# An antibody Fv against a DUF4351 protein

The target is a DUF4351 domain-containing protein from the cyanobacterial group Oscillatoriophycideae, and the sequence here may be a single domain of it. The site lies in its C-terminal half, across helices and adjoining loops, including the tail of the chain.

Target sequence: MQITTSWMRQGIEQGIEQGIEQGIERGIERGIERGIEREKTLILRQLKRKLGEINPALETQIMELSIDDVEALGEALFDFSAVEDLINWLNTLTA

Starting Fv: VH: QVQLQESGPGLVKPSQTLSLTCSFSGFSFTKSFMKIGWIRQPSGKGLEWLAHIYSKGTKEYNPSLKSRLTISKDTSKNQVSLKITSVTAADTAVYFCARSDLVNPDDGSWGQGTLVTVSS VL: DIQMTQSTSSLSASVGDRVTITCRASQSVSNYLNWYQQKPGKAVKLLIYWASRLASGVPSRFSGSGSGTDYTLTISSLQQEDFATYFCQQGFITPYTFGQGTKLEIK

Here is the predicted structure of the unmutated complex.
Amino acid sequence: MQITTSWMRQGIEQGIEQGIEQGIERGIERGIERGIEREKTLILRQLKRKLGEINPALETQIMELSIDDVEALGEALFDFSAVEDLINWLNTLTA
Amino acid sequence: QVQLQESGPGLVKPSQTLSLTCSFSGFSFTKSFMKIGWIRQPSGKGLEWLAHIYSKGTKEYNPSLKSRLTISKDTSKNQVSLKITSVTAADTAVYFCARSDLVNPDDGSWGQGTLVTVSS
Amino acid sequence: DIQMTQSTSSLSASVGDRVTITCRASQSVSNYLNWYQQKPGKAVKLLIYWASRLASGVPSRFSGSGSGTDYTLTISSLQQEDFATYFCQQGFITPYTFGQGTKLEIK
């Protein structure tokens, strides 16, 4: 005989709802992080197409930029014609 | 005026730790891609890059020496330090600190160097 | 590790000469290549960065060229103060290695 009382059923339903809510919250957080990483990767690929090879240390530093700085870089790169332009632009940023 | 000056112990016994300090002035160590690093030159030999530290704290080490090297900074004192553990006679050299921007230094300012001799 | 080779360790020349110093990398360094001047008792001086860019305060008689694995420093008209040792360095991949140097001496 499987008898579930109304207060036991409410407890199970609340636990499921909280589990789903936490899962959605984690999924949104991971989605935002992945979106930012993909944007940085795209901008880095565009820089390489426009300027040629970029050394690994510079790539690492670009991947560590804030999202606001990366988006500004994405707009600025249209004005770059050489790696020196990228370096000069990056040197305007404050640590 | 941009200046970097190395200071060190002069003489160190084998197996001890060598500690070096680079004191700098005439610029702020605040640009994200600015770095200060260490290069050494044994007598009559070539230059060997040891390590860099970026203004934001990221560190790079020569892989062949990484297990013995520690680079650090103290921004409030305008200093960058290097420690080399377990020294031998092979570590006898003139040690230079140098400032550079990230990939290609456009104002590669070096100190004049400090001699460190490892001898019993 | 990327080895940087300066095939000439010593070079004799006279004031007014055009001097060429070469540097070869064991693999491409993609123009991440610097040239330095070293004189006894003085701080090392950056001459050229990014293979061909003149550093601040460096006389225009200095120039750099090359790409990939082969790079050249040229002094178009040698002056008395140019007698020194010259090093190349790659900045592409750690360790950031130097050539062994070329000493430029008075003939």
């Amino acid at each position: 005989m499987q008898i579930t009382t109304s207060w036991m059923r409410q407890g199970i339903e609340q636990g499921i709802e909280q589990g789903i809510e936490q899962g959605i919250e984690r999924g949104i957080e991971r989605g935002i992080e992945r979106g930012i990483e993909r944007e940085k990767t795209l901008i880095l690929r565009q820089l390489k197409r426009k300027l040629g090879e970029i050394n690994p240390a510079l790539e690492t530093q670009i991947m560590e930029l804030s999202i606001d700085d990366v988006e500004a870089l994405g707009e600025a790169l249209f004005d770059f014609s050489a790696v020196e332009d990228l370096i000069n632009w990056l040197n305007t940023l404050t640590a | 005026q941009v200046q970097l000056q190395e200071s060190g112990p002069g003489l160190v016994k084998p197996s001890q730790t060598l500690s070096l300090t680079c004191s700098f002035s005439g610029f702020s160590f605040t640009k994200s891609f600015m770095k200060i690093g260490w290069i050494r030159q044994p007598s009559g030999k070539g230059l060997e890059w040891l390590a860099h530290i970026y203004s934001k704290g990221t560190k790079e080490y020569n892989p062949s020496l990484k297990s013995r090297l520690t680079i650090s900074k103290d921004t409030s004192k305008n200093q960058v330090s290097l420690k080399i553990t377990s020294v031998t006679a092979a570590d006898t050299a003139v040690y230079f600190c140098a400032r550079s921007d990230l990939v290609n230094p456009d104002d590669g300012s070096w100190g004049q160097g400090t001699l460190v001799t490892v001898s019993s | 590790d990327i080895q940087m080779t300066q095939s000439t360790s010593s070079l004799s020349a006279s004031v007014g000469d055009r001097v060429t110093i070469t540097c070869r990398a064991s693999q491409s360094v993609s123009n991440y290549l610097n040239w330095y001047q070293q004189k006894p008792g003085k701080a090392v001086k950056l001459l050229i960065y990014w293979a061909s860019r003149l550093a601040s305060g460096v006389p225009s008689r200095f120039s750099g060229s090359g790409s990939g694995t082969d790079y050249t420093l040229t002094i178009s008209s040698l002056q008395q103060e140019d007698f020194a040792t010259y090093f190349c360095q790659q900045g592409f991949i750690t360790p950031y290695t130097f050539g062994q140097g070329t000493k430029l001496e008075i003939k």

All structures and effects on binding described here come from computed predictions, not laboratory measurements. Binder residues carry VH or VL, and all others belong to the target. Numbering runs sequentially along each chain and follows no antibody scheme. Each trial modifies the working design, meaning the best so far, and is compared with it.

## The acidic rim and the loop around Asn55

Suppose glutamate stands in place of VL Arg53. Would the Fv become a poorer binder? Yes, it is predicted to be poorer. This framework arginine lies against Glu84 and forms a salt bridge with it. The variant has no reliable pose, so its contacts are unknown, but putting one negative charge beside another probably turns attraction into repulsion. The arginine stays.

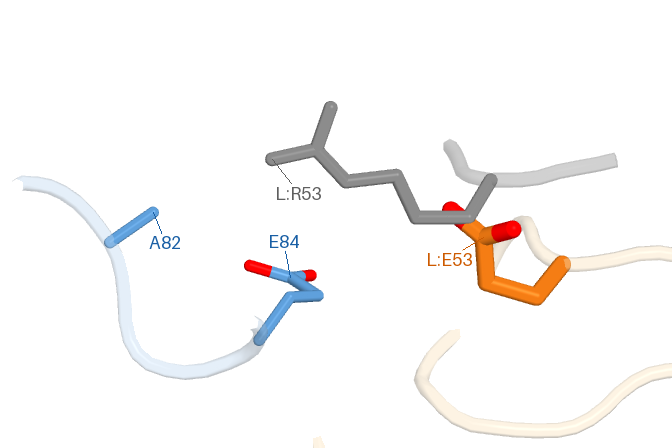
Glutamate in place of VL Arg53 near Ala82 and Glu84, with the old side chain gray, the new one orange and the target's residues blue. In every panel, a dashed line is a polar contact in that particular model; only those that persist from model to model count as bonds in the text.

What verdict would you give glycine in place of VH Lys56? Unfavourable; predicted binding goes down. The lysine, in CDR-H2, hydrogen-bonds to Gln61 and pairs with Glu64, whereas the variant cannot be placed with confidence. Glycine both removes the side chain and loosens the backbone, so the loss need not be due to charge. The working design is unchanged.

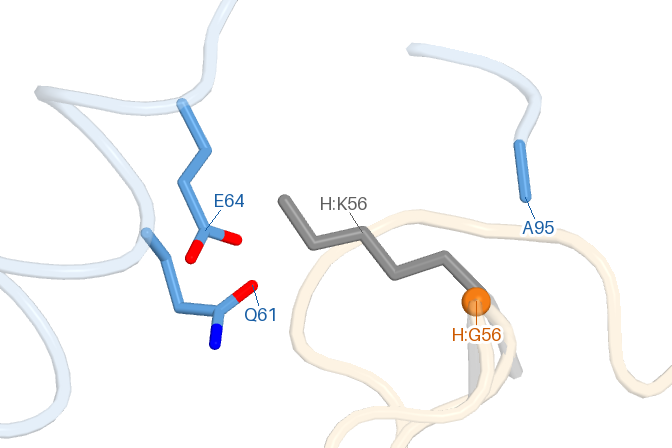
Glycine in place of VH Lys56, laid onto the earlier pose near Gln61, Glu64 and Ala95.

Should tryptophan in place of VL Phe92 be avoided? No, it greatly boosts predicted binding. Phenylalanine at this CDR-L3 position rests on Asn55 and Pro56, and tryptophan extends that coverage to Glu53 and Ile54. The broader ring probably fits this loop more fully.

Elsewhere, VH Phe33 reaches Ile62, and VH Val103 reaches Leu90 and Asn91. The gain comes even though VH Lys56 loses its bonds to Gln61 and Glu64 and VL Ser30 stops packing against Glu53. This variant becomes the working design.

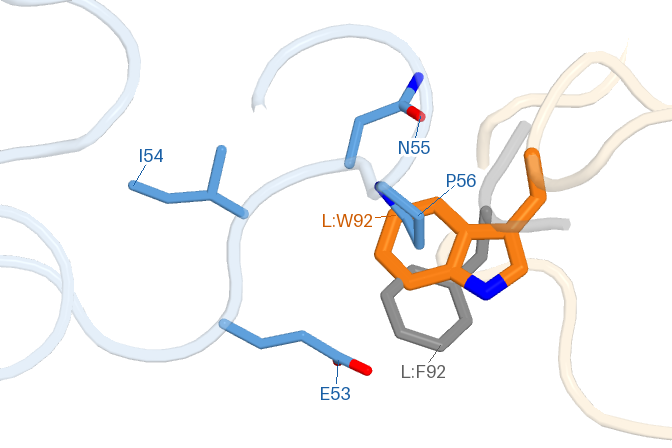
Tryptophan in place of VL Phe92, beside Glu53, Ile54, Asn55 and Pro56.

## The helical face opposite VH

Is there any binding penalty from arginine in place of VH Phe33? Yes, a large one is predicted. This CDR-H1 phenylalanine nestles among Leu58, Gln61, Ile62, Leu65 and Leu90. No dependable pose emerges with arginine, plausibly because such a hydrophobic patch offers little to compensate for burying a charge. Phenylalanine is kept.

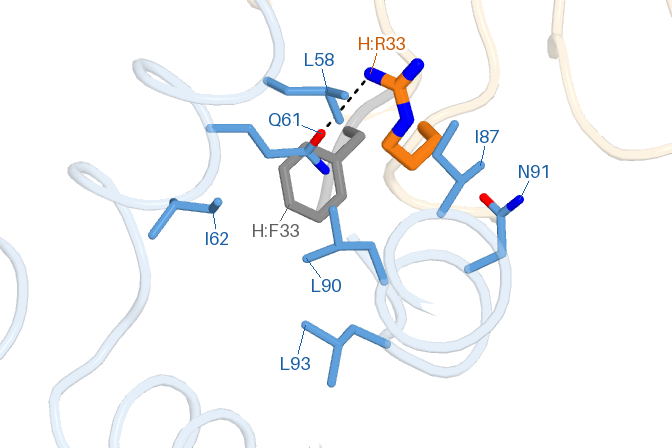
Arginine in place of VH Phe33, with target residues including Leu58, Gln61, Ile62 and Leu90.

Suppose glutamine stands in place of VH Phe33. Would binding be poorer? Yes, far poorer in the prediction. Glutamine leaves Leu58, Gln61, Ile62 and Leu65 and sits against Ile87, Leu90 and Asn91, with a backbone hydrogen bond to Asn91. Nearby, VH Thr30 and VH Ser32 lose their backbone bonds to Ala95 and Leu93, respectively. Even an uncharged polar group seems ill suited to the patch, and the replacement is dropped.

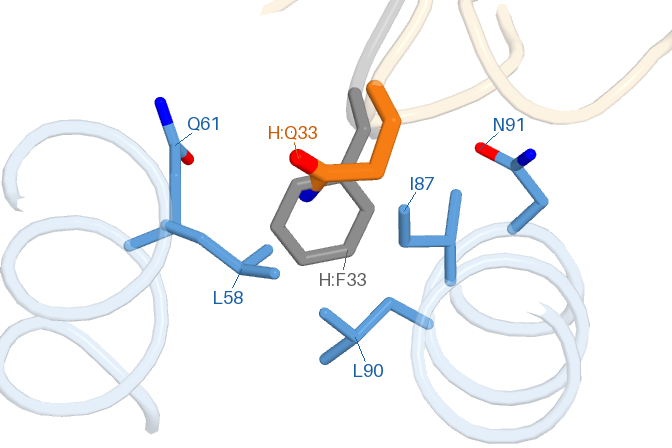
Glutamine in place of VH Phe33 near Leu58, Gln61, Ile87, Leu90 and Asn91, with the old binder laid onto the new pose.

What verdict would you give a trial combining leucine in place of VH Ser32, aspartate in place of VH Glu60, serine in place of VL Asn31 and phenylalanine in place of VL Trp92? Very unfavourable; computed binding falls sharply. VH Leu32 keeps the backbone bond to Leu93 and touches Leu65, Leu93, Thr94 and Ala95, but lacks serine's hydrogen bonds to the Thr94 and Ala95 backbone. VH Glu60 only grazes Gln61, and neither its replacement nor either residue at VL 31 makes a lasting contact.

VL Phe92 holds only Pro56, while VH Phe33 loses Ile62 and Leu65. Undoing the tryptophan is a likely contributor, given its earlier effect, but this trial cannot divide the blame. None of the replacements is kept.

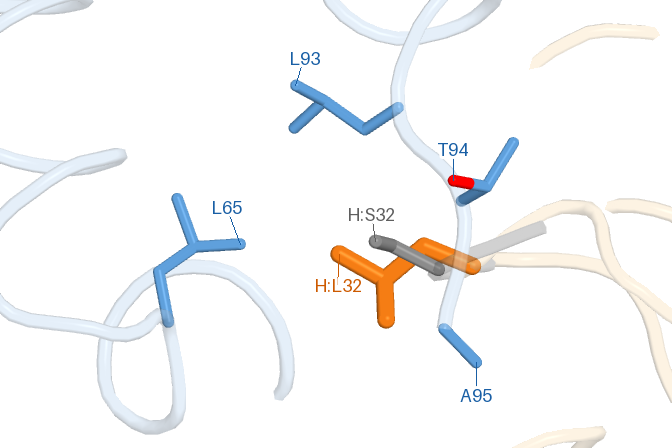
Leucine in place of VH Ser32, beside Leu65, Leu93, Thr94 and Ala95.

Should arginine in place of VH Tyr54 be avoided? Yes, predicted binding drops steeply. The CDR-H2 tyrosine lies against Gln61, and the variant yields no trustworthy pose. A flexible, charged chain may be a poor substitute for a flat ring here, though there are no new contacts to confirm this. The tyrosine remains.

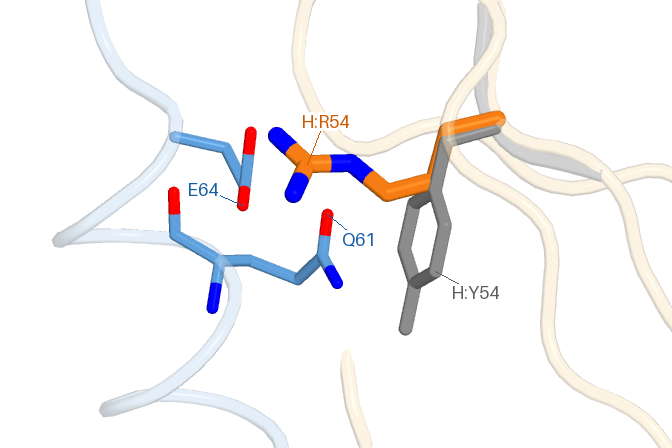
Arginine in place of VH Tyr54, laid onto the earlier pose near Gln61 and Glu64.

Is there any penalty from methionine in place of VH Phe33? Yes, modelled binding weakens, though less than with arginine or glutamine. Methionine retains Leu58, Gln61 and Leu90 but trades Ile62 and Leu65 for Ile87 and Asn91. VH Ser32 also loses its bonds to Thr94 and Ala95. A pliable hydrophobic chain apparently does only part of the ring's job, so the working design stands.

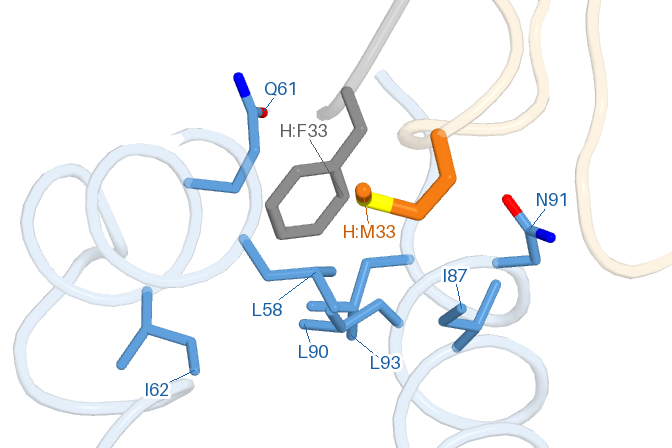
Methionine in place of VH Phe33, with target residues including Leu58, Gln61, Ile62, Ile87, Leu90 and Asn91.

Suppose serine stands in place of VH Lys31. Would the Fv bind more poorly? No, it is predicted to be about as good as before. Lysine hydrogen-bonds to Asn91, while serine has no stable partner, and the neighbouring backbone bonds to Leu93 and Ala95 also disappear. These polar contacts seem to contribute little overall, perhaps because water can replace them. With no gain, lysine stays.

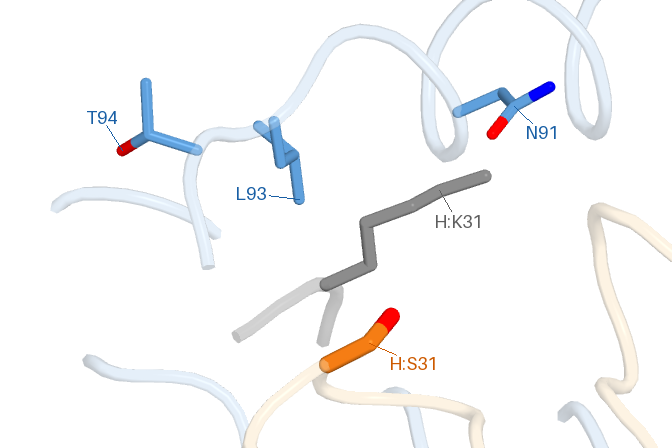
Serine in place of VH Lys31, near Asn91, Leu93 and Thr94.

What verdict would you give glutamine in place of VH Tyr54? Unfavourable; binding is expected to decline. Glutamine exchanges the ring's packing against Gln61 for a hydrogen bond to it. VL gains contacts with Asn55, Val83 and Glu84, but VH Phe33 loses Ile62, and VH Leu102 loses Ala57 and Gln61. The new bonds apparently do not repay the lost packing, and the variant is set aside.

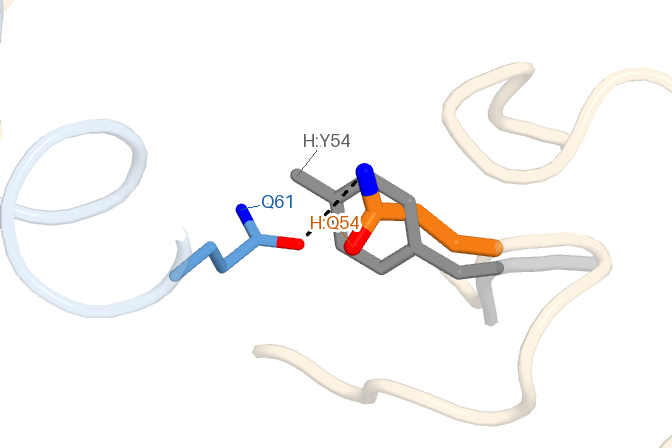
Glutamine in place of VH Tyr54 beside Gln61, with the old binder laid onto the new pose.

Should isoleucine in place of VH Phe33 be avoided? Yes, predicted binding suffers badly. Isoleucine touches Gln61, Ile87, Leu90 and Asn91 but misses Leu58, Ile62 and Leu65. New polar links from CDR-H2 to Gln61 and Glu64 do not rescue it. Together with methionine, this suggests that the patch needs the ring's reach and shape as well as its hydrophobicity. Phenylalanine again stays.

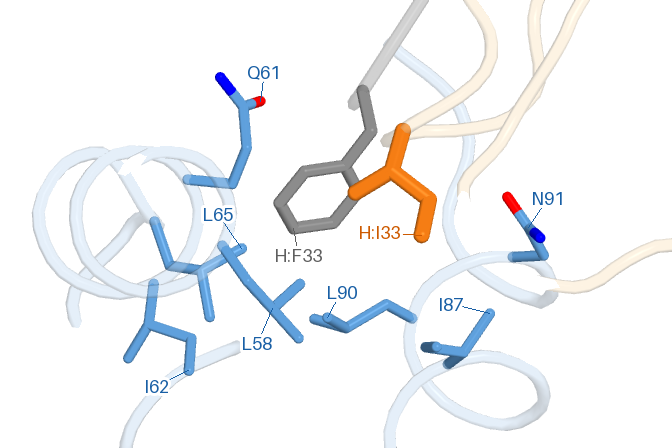
Isoleucine in place of VH Phe33, among Leu58, Gln61, Ile62, Leu65, Ile87, Leu90 and Asn91.

## CDR-H3, the target's tail and the periphery

Is there any penalty from combining methionine in place of VH Ser55, threonine in place of VH Leu102, leucine in place of VH Asn104 and leucine in place of VL Tyr32? Yes, the predicted penalty is heavy. In the working design, VH Leu102 of CDR-H3 covers Ala57, Leu58 and Gln61, and VL Tyr32 rests on Asn55. VH Ser55 merely brushes Ala95, as VH Asn104 does Asn91.

The variant has no convincing pose. Shrinking the side chains that pack closely is a plausible cause, but no replacement is tested alone, and all are discarded.

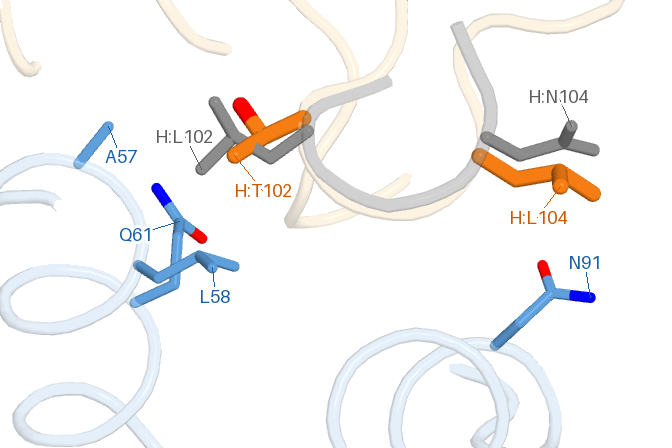
Threonine in place of VH Leu102 and leucine in place of VH Asn104, near Ala57, Leu58, Gln61 and Asn91.

Suppose proline stands in place of VH Ser32. Would the Fv become a poorer binder? No, it is predicted to be a better one. Serine hydrogen-bonds to the backbone of Leu93, Thr94 and Ala95, whereas proline simply leans on Leu93 and Thr94. Backbone bonds from VH Thr30 to Ala95 and from VL Gly91 to Asn55 vanish too.

The contacts alone do not explain the gain. Proline restricts backbone motion and may hold CDR-H1 in a useful shape next to VH Phe33. It joins the working design.

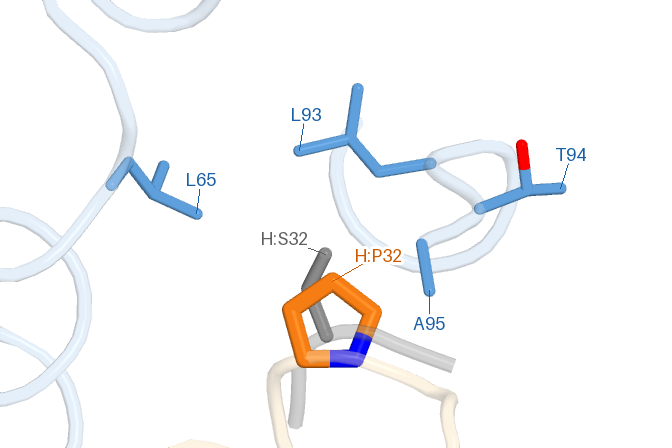
Proline in place of VH Ser32, beside Leu65, Leu93, Thr94 and Ala95.

What verdict would you give phenylalanine in place of VH Tyr54, alanine in place of VH Lys56, asparagine in place of VL Ser30 and serine in place of VL Gly91, all together? Favourable; computed binding goes up. VH Phe54 preserves the packing against Gln61, suggesting that tyrosine's hydroxyl is dispensable. VH Ala56 settles against Glu64, where lysine only skims Glu64, Leu65 and Ser66.

VL Asn30 hydrogen-bonds to Glu53 just as serine does, and VL Ser91, like glycine, hardly meets Asn55. VH Thr58 gains a hydrogen bond to Gln61. No single replacement can take the credit, and all are carried forward.

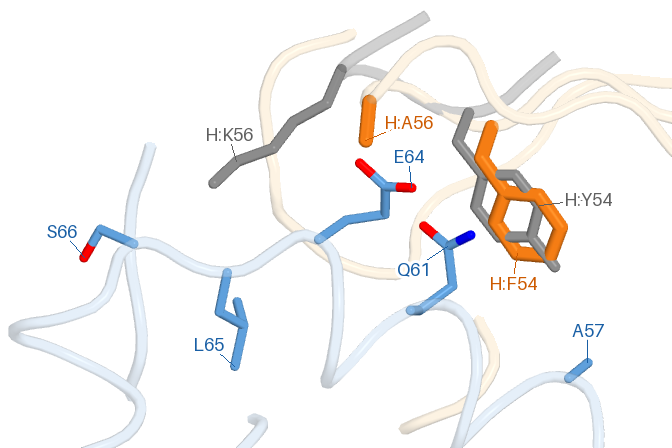
Phenylalanine in place of VH Tyr54 and alanine in place of VH Lys56, near Ala57, Gln61, Glu64, Leu65 and Ser66.

Should isoleucine in place of VH Lys59 be avoided? Not necessarily; its predicted effect is neutral. Neither side chain makes a persistent contact with the target, which probably explains the indifference. Elsewhere, VH Pro32 picks up Leu65 and VL Trp92 lets go of Ile54. The working design keeps its lysine.

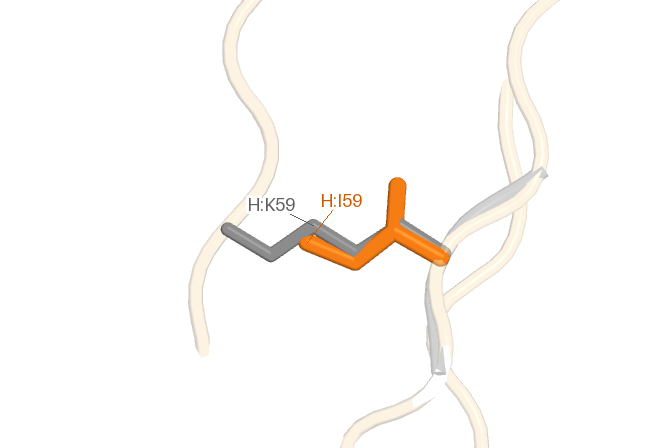
Isoleucine in place of VH Lys59, with no target residue close enough to be drawn.

## The whole interface

The best design overall carries VH Pro32, VH Phe54, VH Ala56, VL Asn30, VL Ser91 and VL Trp92. It is predicted to bind far better than the starting Fv, and its interface is modelled with confidence.

Final Fv: VH: QVQLQESGPGLVKPSQTLSLTCSFSGFSFTKPFMKIGWIRQPSGKGLEWLAHIFSAGTKEYNPSLKSRLTISKDTSKNQVSLKITSVTAADTAVYFCARSDLVNPDDGSWGQGTLVTVSS VL: DIQMTQSTSSLSASVGDRVTITCRASQSVNNYLNWYQQKPGKAVKLLIYWASRLASGVPSRFSGSGSGTDYTLTISSLQQEDFATYFCQQSWITPYTFGQGTKLEIK

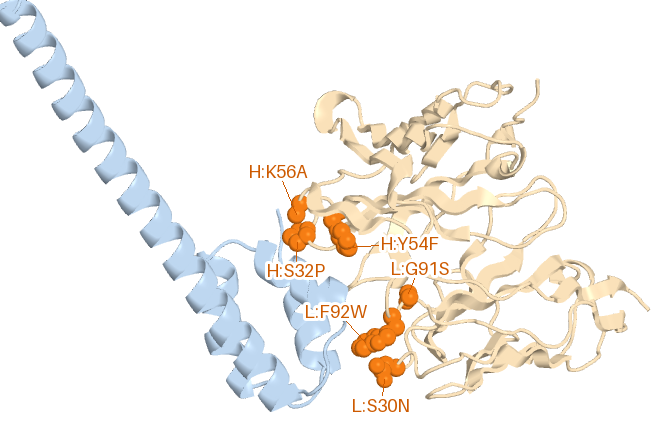
The whole final complex, with the target pale blue, the binder pale orange and the side chains that differ from the start as orange spheres.

The predictions favour an interface carried by aromatic side chains: phenylalanine at VH 33 in the patch of Leu58, Ile62, Leu65 and Leu90, tryptophan at VL 92 along the loop from Glu53 to Pro56, and phenylalanine or tyrosine at VH 54 against Gln61. They also favour proline at VH 32 beside the tail and arginine at VL 53 opposite Glu84. VH Leu102 and VH Val103 add hydrophobic packing on the helices, though neither is tested alone. Alanine at VH 56 is supported only as part of a group, while VH 31 and VH 59 tolerate the replacements tried.

For predicted binding, the things to avoid are charged, polar or aliphatic substitutes for the VH 33 ring, loss of the ring at VH 54, a smaller ring at VL 92, glycine at VH 56 and a negative charge facing Glu84. On this target, extra hydrogen bonds are not expected to make up for lost aromatic packing.